Student: The target is endoribonuclease YbeY from Pseudomonadota: MTAISLSVQYATHMPHLPTKQQLKRWVRAAVRVETEVAIRIVDAEEGRALNSAYRGKDYATNVLTFPLTEEPHLMGDIIICAPVVESEAHAQNKSLEAHYAHLTVHGILHLHGYDHETEPQAELMEALEVTILQKLGYPNPYLFTQDA

The starting design is a minibinder of 71 residues: MSLRAIIERYFRRLRAVYERYQRLLRAVSADSSLSESEKEGRRRIYFIVFLALVGIRTQRFIDDVEEYRAQ

Folding the sequences together gives this model.
Amino acid sequence: MTAISLSVQYATHMPHLPTKQQLKRWVRAAVRVETEVAIRIVDAEEGRALNSAYRGKDYATNVLTFPLTEEPHLMGDIIICAPVVESEAHAQNKSLEAHYAHLTVHGILHLHGYDHETEPQAELMEALEVTILQKLGYPNPYLFTQDA
Amino acid sequence: MSLRAIIERYFRRLRAVYERYQRLLRAVSADSSLSESEKEGRRRIYFIVFLALVGIRTQRFIDDVEEYRAQ
């Protein structure tokens, strides 16, 4: 079993956040090598500030990833903006739990070096995400975005 | 886990954050496709992100120390 070290930091007053046990289960399903990760769940103000600093955008985004080290001992951070996740889950008619699970798996795969800048990269990464999420008992998150 | 181990892990984690920051600074300095103004803008961004990542490690350290003291 691949070793993980998980720190969960709740920096928001939003209700219905995933538990540490849920986050650990999702992280464990997605890691491929020894991984140390901090997941920080933030409000819109902090999410906007980090996205502005990191990507030059003046709005909050759902997830930001910050790799610190590479294989064989990965270390990195995943920042999840709770109000954006909730808004997206509602807009896409998804359960909140499933959407948090997807974004957590997505962030872990980014820390493992997966990317979606080209069509083949996106197809590979999405296929792996679907496989991991289905093993966790969640539906394919991309069914509503096919032909978009 | 001992307090000494908690402190040692904290500094190991901070070193990883600092080494990432230093790698990014070296990469931007070596990038001949960027103007000096663009390089300085990126250095500022890297420093702000560096401070945020230090903050995440510090919060984990505080949590670990509080858990240690509760036992």

How does it sit on the target?

Tutor: Two helices lie across the target's strands and a neighboring loop and helix. On the binder's first helix, Arg13 forms a salt bridge with target Glu36, while Arg20 and Arg23 hydrogen-bond to the target backbone at Pro67 and Leu68. On its second, Val49 and Leu53 meet target Phe66, Ile56 and Gln59 meet target Gln9, and Arg57 and Arg60 pair with target Asp77 and Glu36, respectively. All these structures, and every effect on binding, are computed rather than measured in a laboratory.

Student: Each step mutates the best binder so far, the parent. What does Glu66Ala do?

Tutor: It is expected to enhance affinity, and it becomes the parent. Neither glutamate nor alanine keeps in touch with the target here, so contacts don't explain the gain. Alanine favors helices and may steady the binder's second helix.

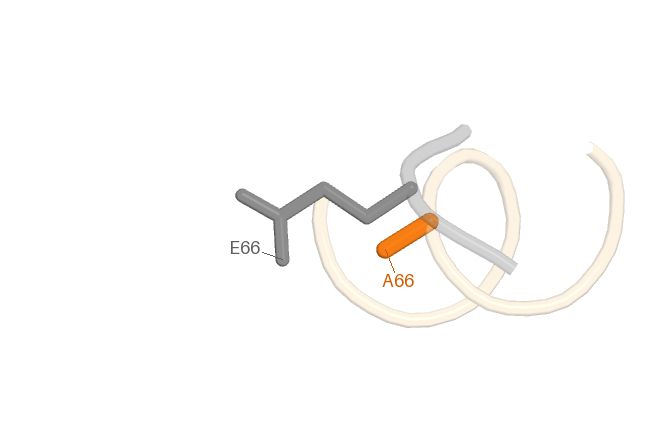
Glu66Ala, with the old side chain gray and the new one orange; target residues, blue in close-ups, are too distant to appear here. Here and below, any dashes link polar atoms that lie close in one sampled model; the text follows the consensus of the predictions, so the two can differ.

Student: What about Arg20Glu, on the first helix?

Tutor: That ranks far lower. Glutamate still rests against target Leu68 but cannot donate arginine's hydrogen bond to the backbone of target Pro67. Binder Arg23 also loses its bond to the Leu68 backbone. A negative charge may sit poorly beside backbone carbonyls.

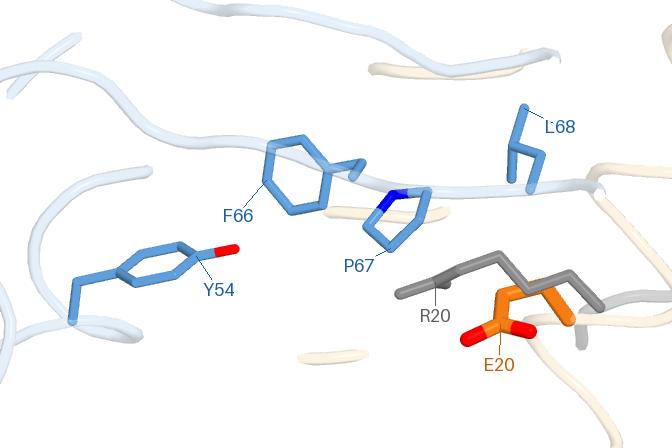
Arg20Glu beside target Tyr54, Phe66, Pro67 and Leu68.

Student: And Arg60His, on the second helix?

Tutor: It is predicted to diminish binding sharply. Arginine hydrogen-bonds to target Ser5, lies against Ser7 and pairs with Glu36. Histidine cannot be placed reliably, so what it does to those contacts is uncertain.

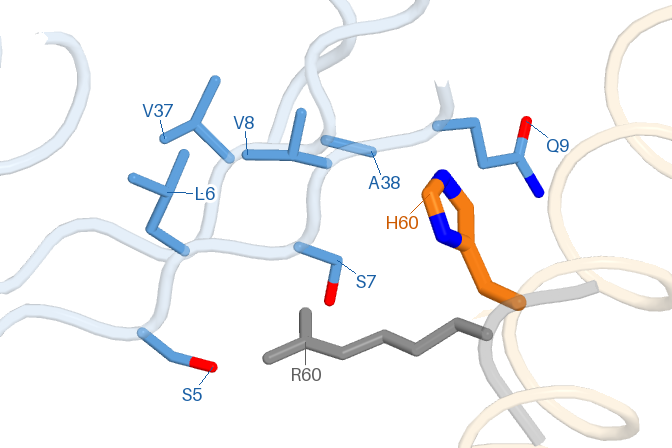
Arg60His near target Ser5, Ser7, Gln9 and Ala38.

Student: How does Gln59Asn fare?

Tutor: It ranks lower. Both amides lean on target Gln9, and the shorter asparagine even adds a hydrogen bond to it. The contacts don't account for the loss, but they show that an extra hydrogen bond need not improve a design.

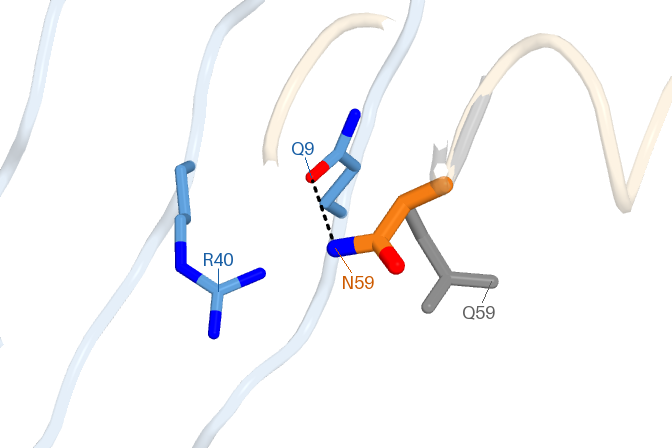
Gln59Asn with target Gln9 and Arg40.

Student: What happens with Arg13Tyr?

Tutor: It is expected to reduce affinity greatly. Tyrosine keeps arginine's packing against target Glu36 and Met75 but loses the salt bridge, and binder Ala16 parts from Met75. The missing charge may matter, or a rigid ring may fit badly where a flexible chain lay; this step cannot separate the two.

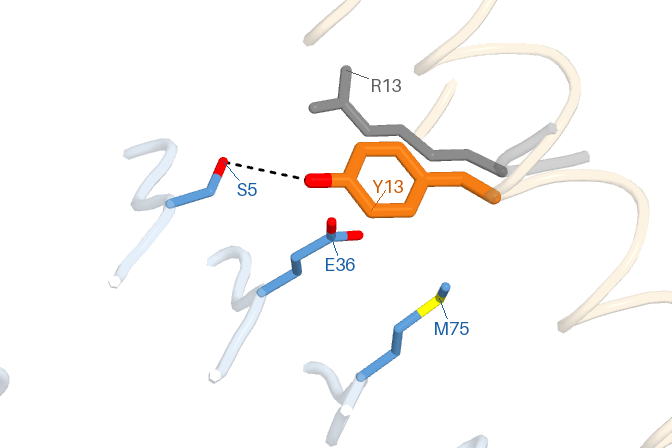
Arg13Tyr with target Ser5, Glu36 and Met75.

Student: And Ile56Lys?

Tutor: This variant ranks far lower. In the parent, isoleucine lies against target Arg40 and Asp77, with a backbone hydrogen bond to target Gln9. Lysine's placement is uncertain. I would infer that the spot suits a compact hydrophobic side chain, and that a positive charge near Arg40 is unwelcome despite the neighboring aspartate.

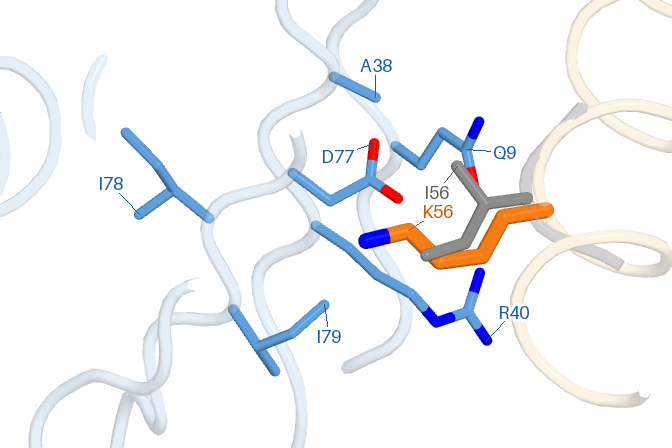
Ile56Lys laid onto the parent's pose, with target Gln9, Arg40, Asp77 and Ile79.

Student: What does Arg13Ile give?

Tutor: A large drop in predicted binding. There is no dependable placement of isoleucine to compare with arginine's contacts at target Glu36 and Met75. As with tyrosine, shape may be the trouble, since isoleucine is short and branches close to the backbone. The parent still carries only Glu66Ala.

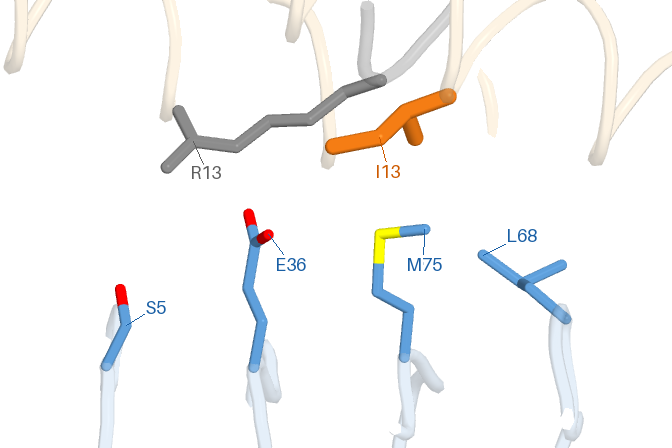
Arg13Ile near target Ser5, Glu36, Leu68 and Met75.

Student: How about Arg60Trp?

Tutor: It is predicted to boost binding strongly and is carried forward. Arginine's hydrogen bond and salt bridge give way to a broad ring lying across two target strands, over Ser5, Leu6 and Ser7 and over Glu36, Val37 and Ala38. Binder Arg13 stops packing against Glu36, though their salt bridge remains. Covering the strands may help, but so may simply removing arginine.

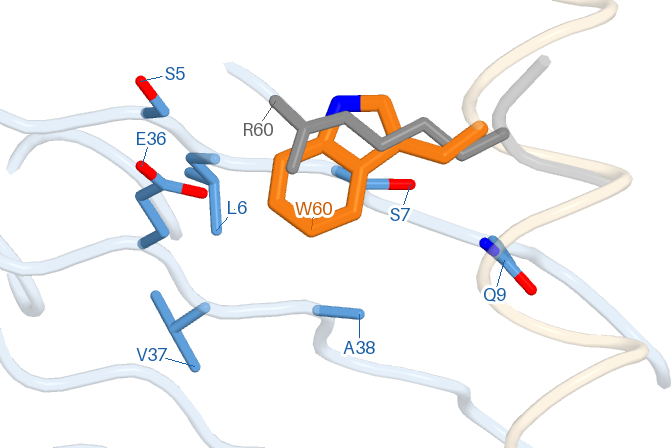
Arg60Trp with target Ser5 to Ser7 and Glu36 to Ala38.

Student: Then what does Trp60Gln do?

Tutor: It ranks about level with the parent, so tryptophan stays. Glutamine touches only target Ser7, to which it also hydrogen-bonds. That bond may offset the lost packing; either way, tryptophan's wide coverage appears dispensable.

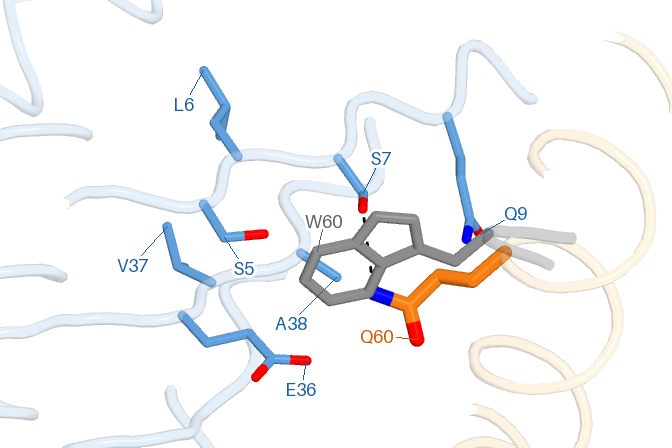
Trp60Gln with target Ser5, Ser7, Glu36 and Ala38.

Student: What about Arg20Phe?

Tutor: This mutation is expected to enhance affinity and joins the parent. By now arginine only rests against target Leu68, whereas phenylalanine nestles among target Tyr54, Phe66, Pro67 and Leu68. Binder Leu24 gains contact with target Tyr54, and binder Val49 with target Ala53, while binder Val17 leaves target Leu68 and binder Leu53 leaves target Asp77. An aromatic ring plausibly suits this largely nonpolar patch.

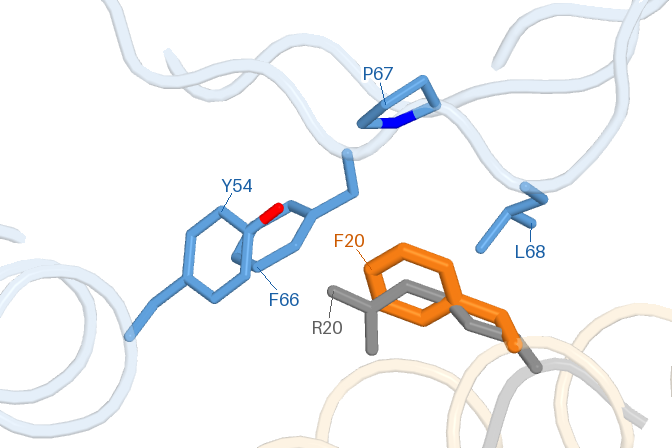
Arg20Phe among target Tyr54, Phe66, Pro67 and Leu68.

Student: And Arg57Ser, on the second helix?

Tutor: Predicted binding is about unchanged, and the parent stays. Serine gives up the salt bridge to target Asp77 and finds no lasting partner. On the first helix, binder Arg13 trades its salt bridge with target Glu36 for packing, binder Arg9 also meets Glu36, and binder Arg12 meets target Met75. Either these shifts compensate or the bridges contribute little.

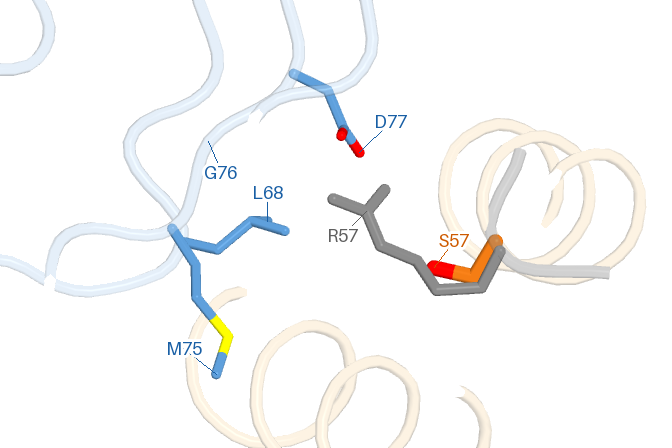
Arg57Ser near target Leu68, Met75, Gly76 and Asp77.

Student: What comes of Gln59Met?

Tutor: It ranks about the same and is not kept. Methionine lies against target Gln9 just as glutamine does. Given the asparagine result, reach may count for more here than polarity.

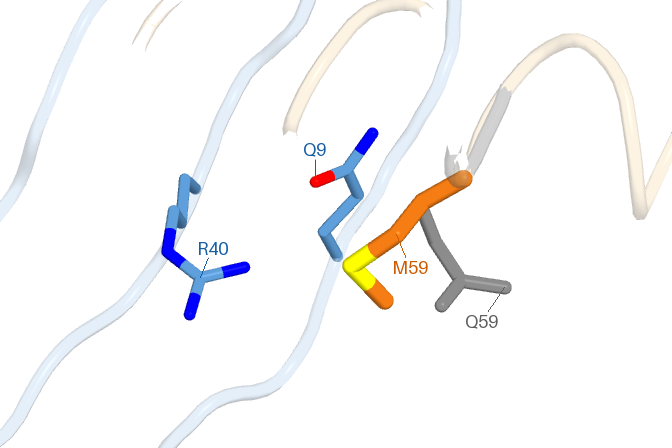
Gln59Met with target Gln9 and Arg40.

Student: How does Phe20Ile compare?

Tutor: It is expected to reduce affinity substantially. Of the ring's partners, isoleucine retains only target Leu68. Binder Leu24 and Val49 both lose target Tyr54, and binder Arg23 loses its hydrogen bond to the target backbone. Being hydrophobic seems insufficient without the reach to span the patch.

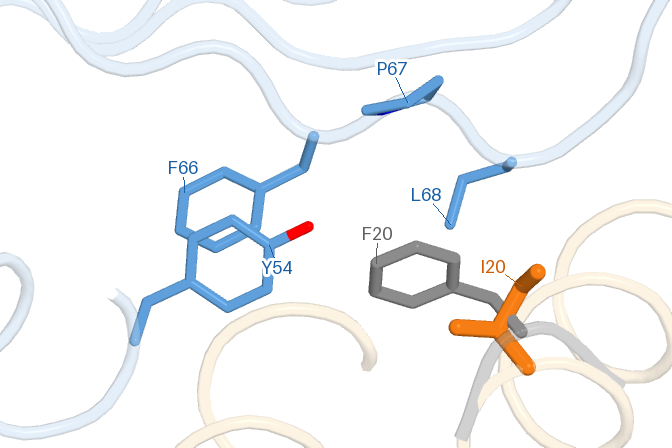
Phe20Ile beside target Tyr54, Phe66, Pro67 and Leu68.

Student: And Trp60Glu?

Tutor: Expected affinity hardly moves, so tryptophan remains. Glutamate keeps only the packing against target Ser7 and sits near the like charge of target Asp77. Other contacts may compensate: binder Arg13 hydrogen-bonds to target Ser5 and leans on target Glu36, and binder Arg23 bonds to the backbone of target Pro67.

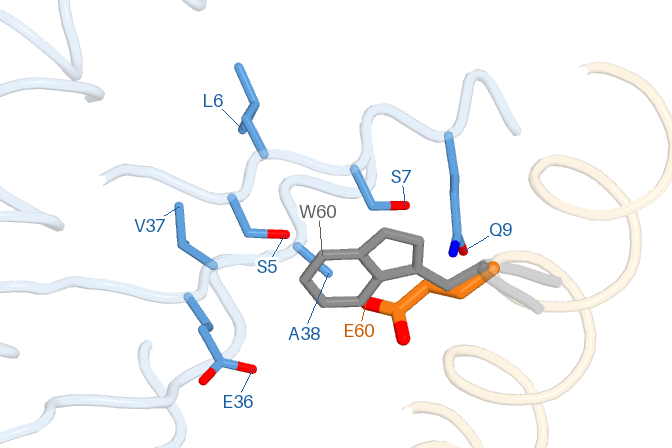
Trp60Glu with target Ser5, Ser7, Gln9 and Glu36.

Student: What does Phe20Tyr do?

Tutor: It is predicted to diminish binding. The ring still meets target Phe66, Pro67 and Leu68, but a hydrogen bond replaces the packing against target Tyr54. Accommodating the hydroxyl, and stripping water from it, may cost more than that bond returns.

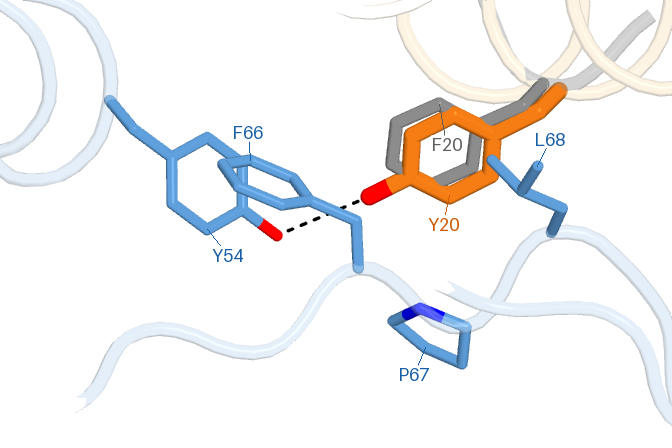
Phe20Tyr among target Tyr54, Phe66, Pro67 and Leu68.

Student: And Phe20Gln?

Tutor: It ranks lower. Glutamine hydrogen-bonds to the backbone of target Pro67 and touches Leu68, as the starting arginine does, but gives up target Tyr54 and Phe66. Binder Val17 regains target Leu68, while binder Leu24 and Val49 lose target Tyr54 and Ala53, respectively. The backbone bond apparently makes up for only part of the ring's packing.

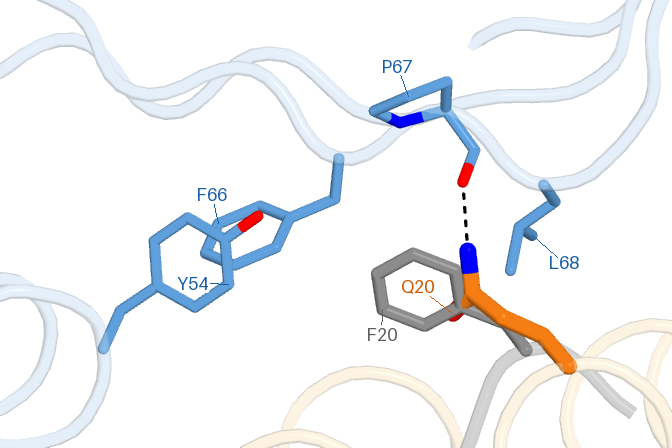
Phe20Gln beside target Tyr54, Phe66, Pro67 and Leu68.

Student: What about Arg13Met?

Tutor: Predicted binding holds about steady, and arginine is retained. Methionine loses the salt bridge but lies against target Glu36 and Met75, and binder Val17 picks up target Leu68. This suggests that a long, flexible chain matters more than charge, although tyrosine and isoleucine are judged against an earlier parent.

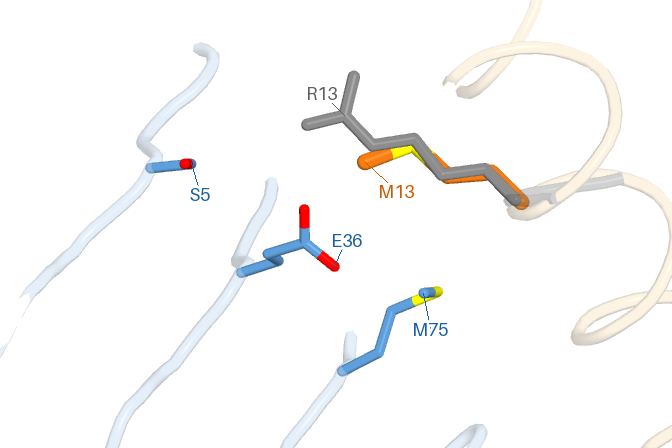
Arg13Met with target Ser5, Glu36 and Met75.

Student: Which design ranks highest overall?

Tutor: The one carrying Arg20Phe/Arg60Trp/Glu66Ala, which ranks far higher than the start: MSLRAIIERYFRRLRAVYEFYQRLLRAVSADSSLSESEKEGRRRIYFIVFLALVGIRTQWFIDDVAEYRAQ

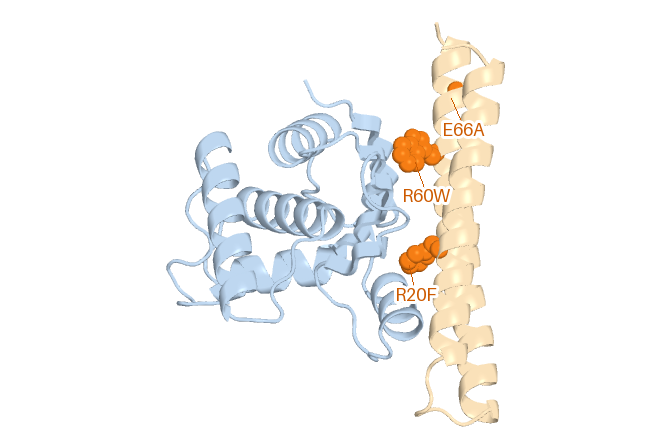
The final complex, with the target pale blue, the binder pale orange and the side chains changed by Arg20Phe/Arg60Trp/Glu66Ala as orange spheres.

Student: So what does this target want from a binder?

Tutor: The predictions favor phenylalanine at binder position 20, against target Tyr54, Phe66, Pro67 and Leu68, with binder Leu24, Val49 and Leu53 around the same patch. Arginine, tyrosine and glutamine do less well there, and glutamate and isoleucine are especially worth avoiding. They also favor keeping binder Ile56 against target Arg40 and Asp77, though lysine is the only alternative examined.

At binder position 13, near target Glu36 and Met75, they favor flexible arginine or methionine and disfavor tyrosine and isoleucine. Binder position 60, over the target strands, does well with tryptophan, glutamine or glutamate, less well with arginine and poorly with histidine, a pattern the contacts don't fully explain. At binder position 59, glutamine or methionine is preferred to the shorter asparagine. The salt bridge from binder Arg57 appears optional, and away from the interface, alanine is favored over glutamate at binder position 66.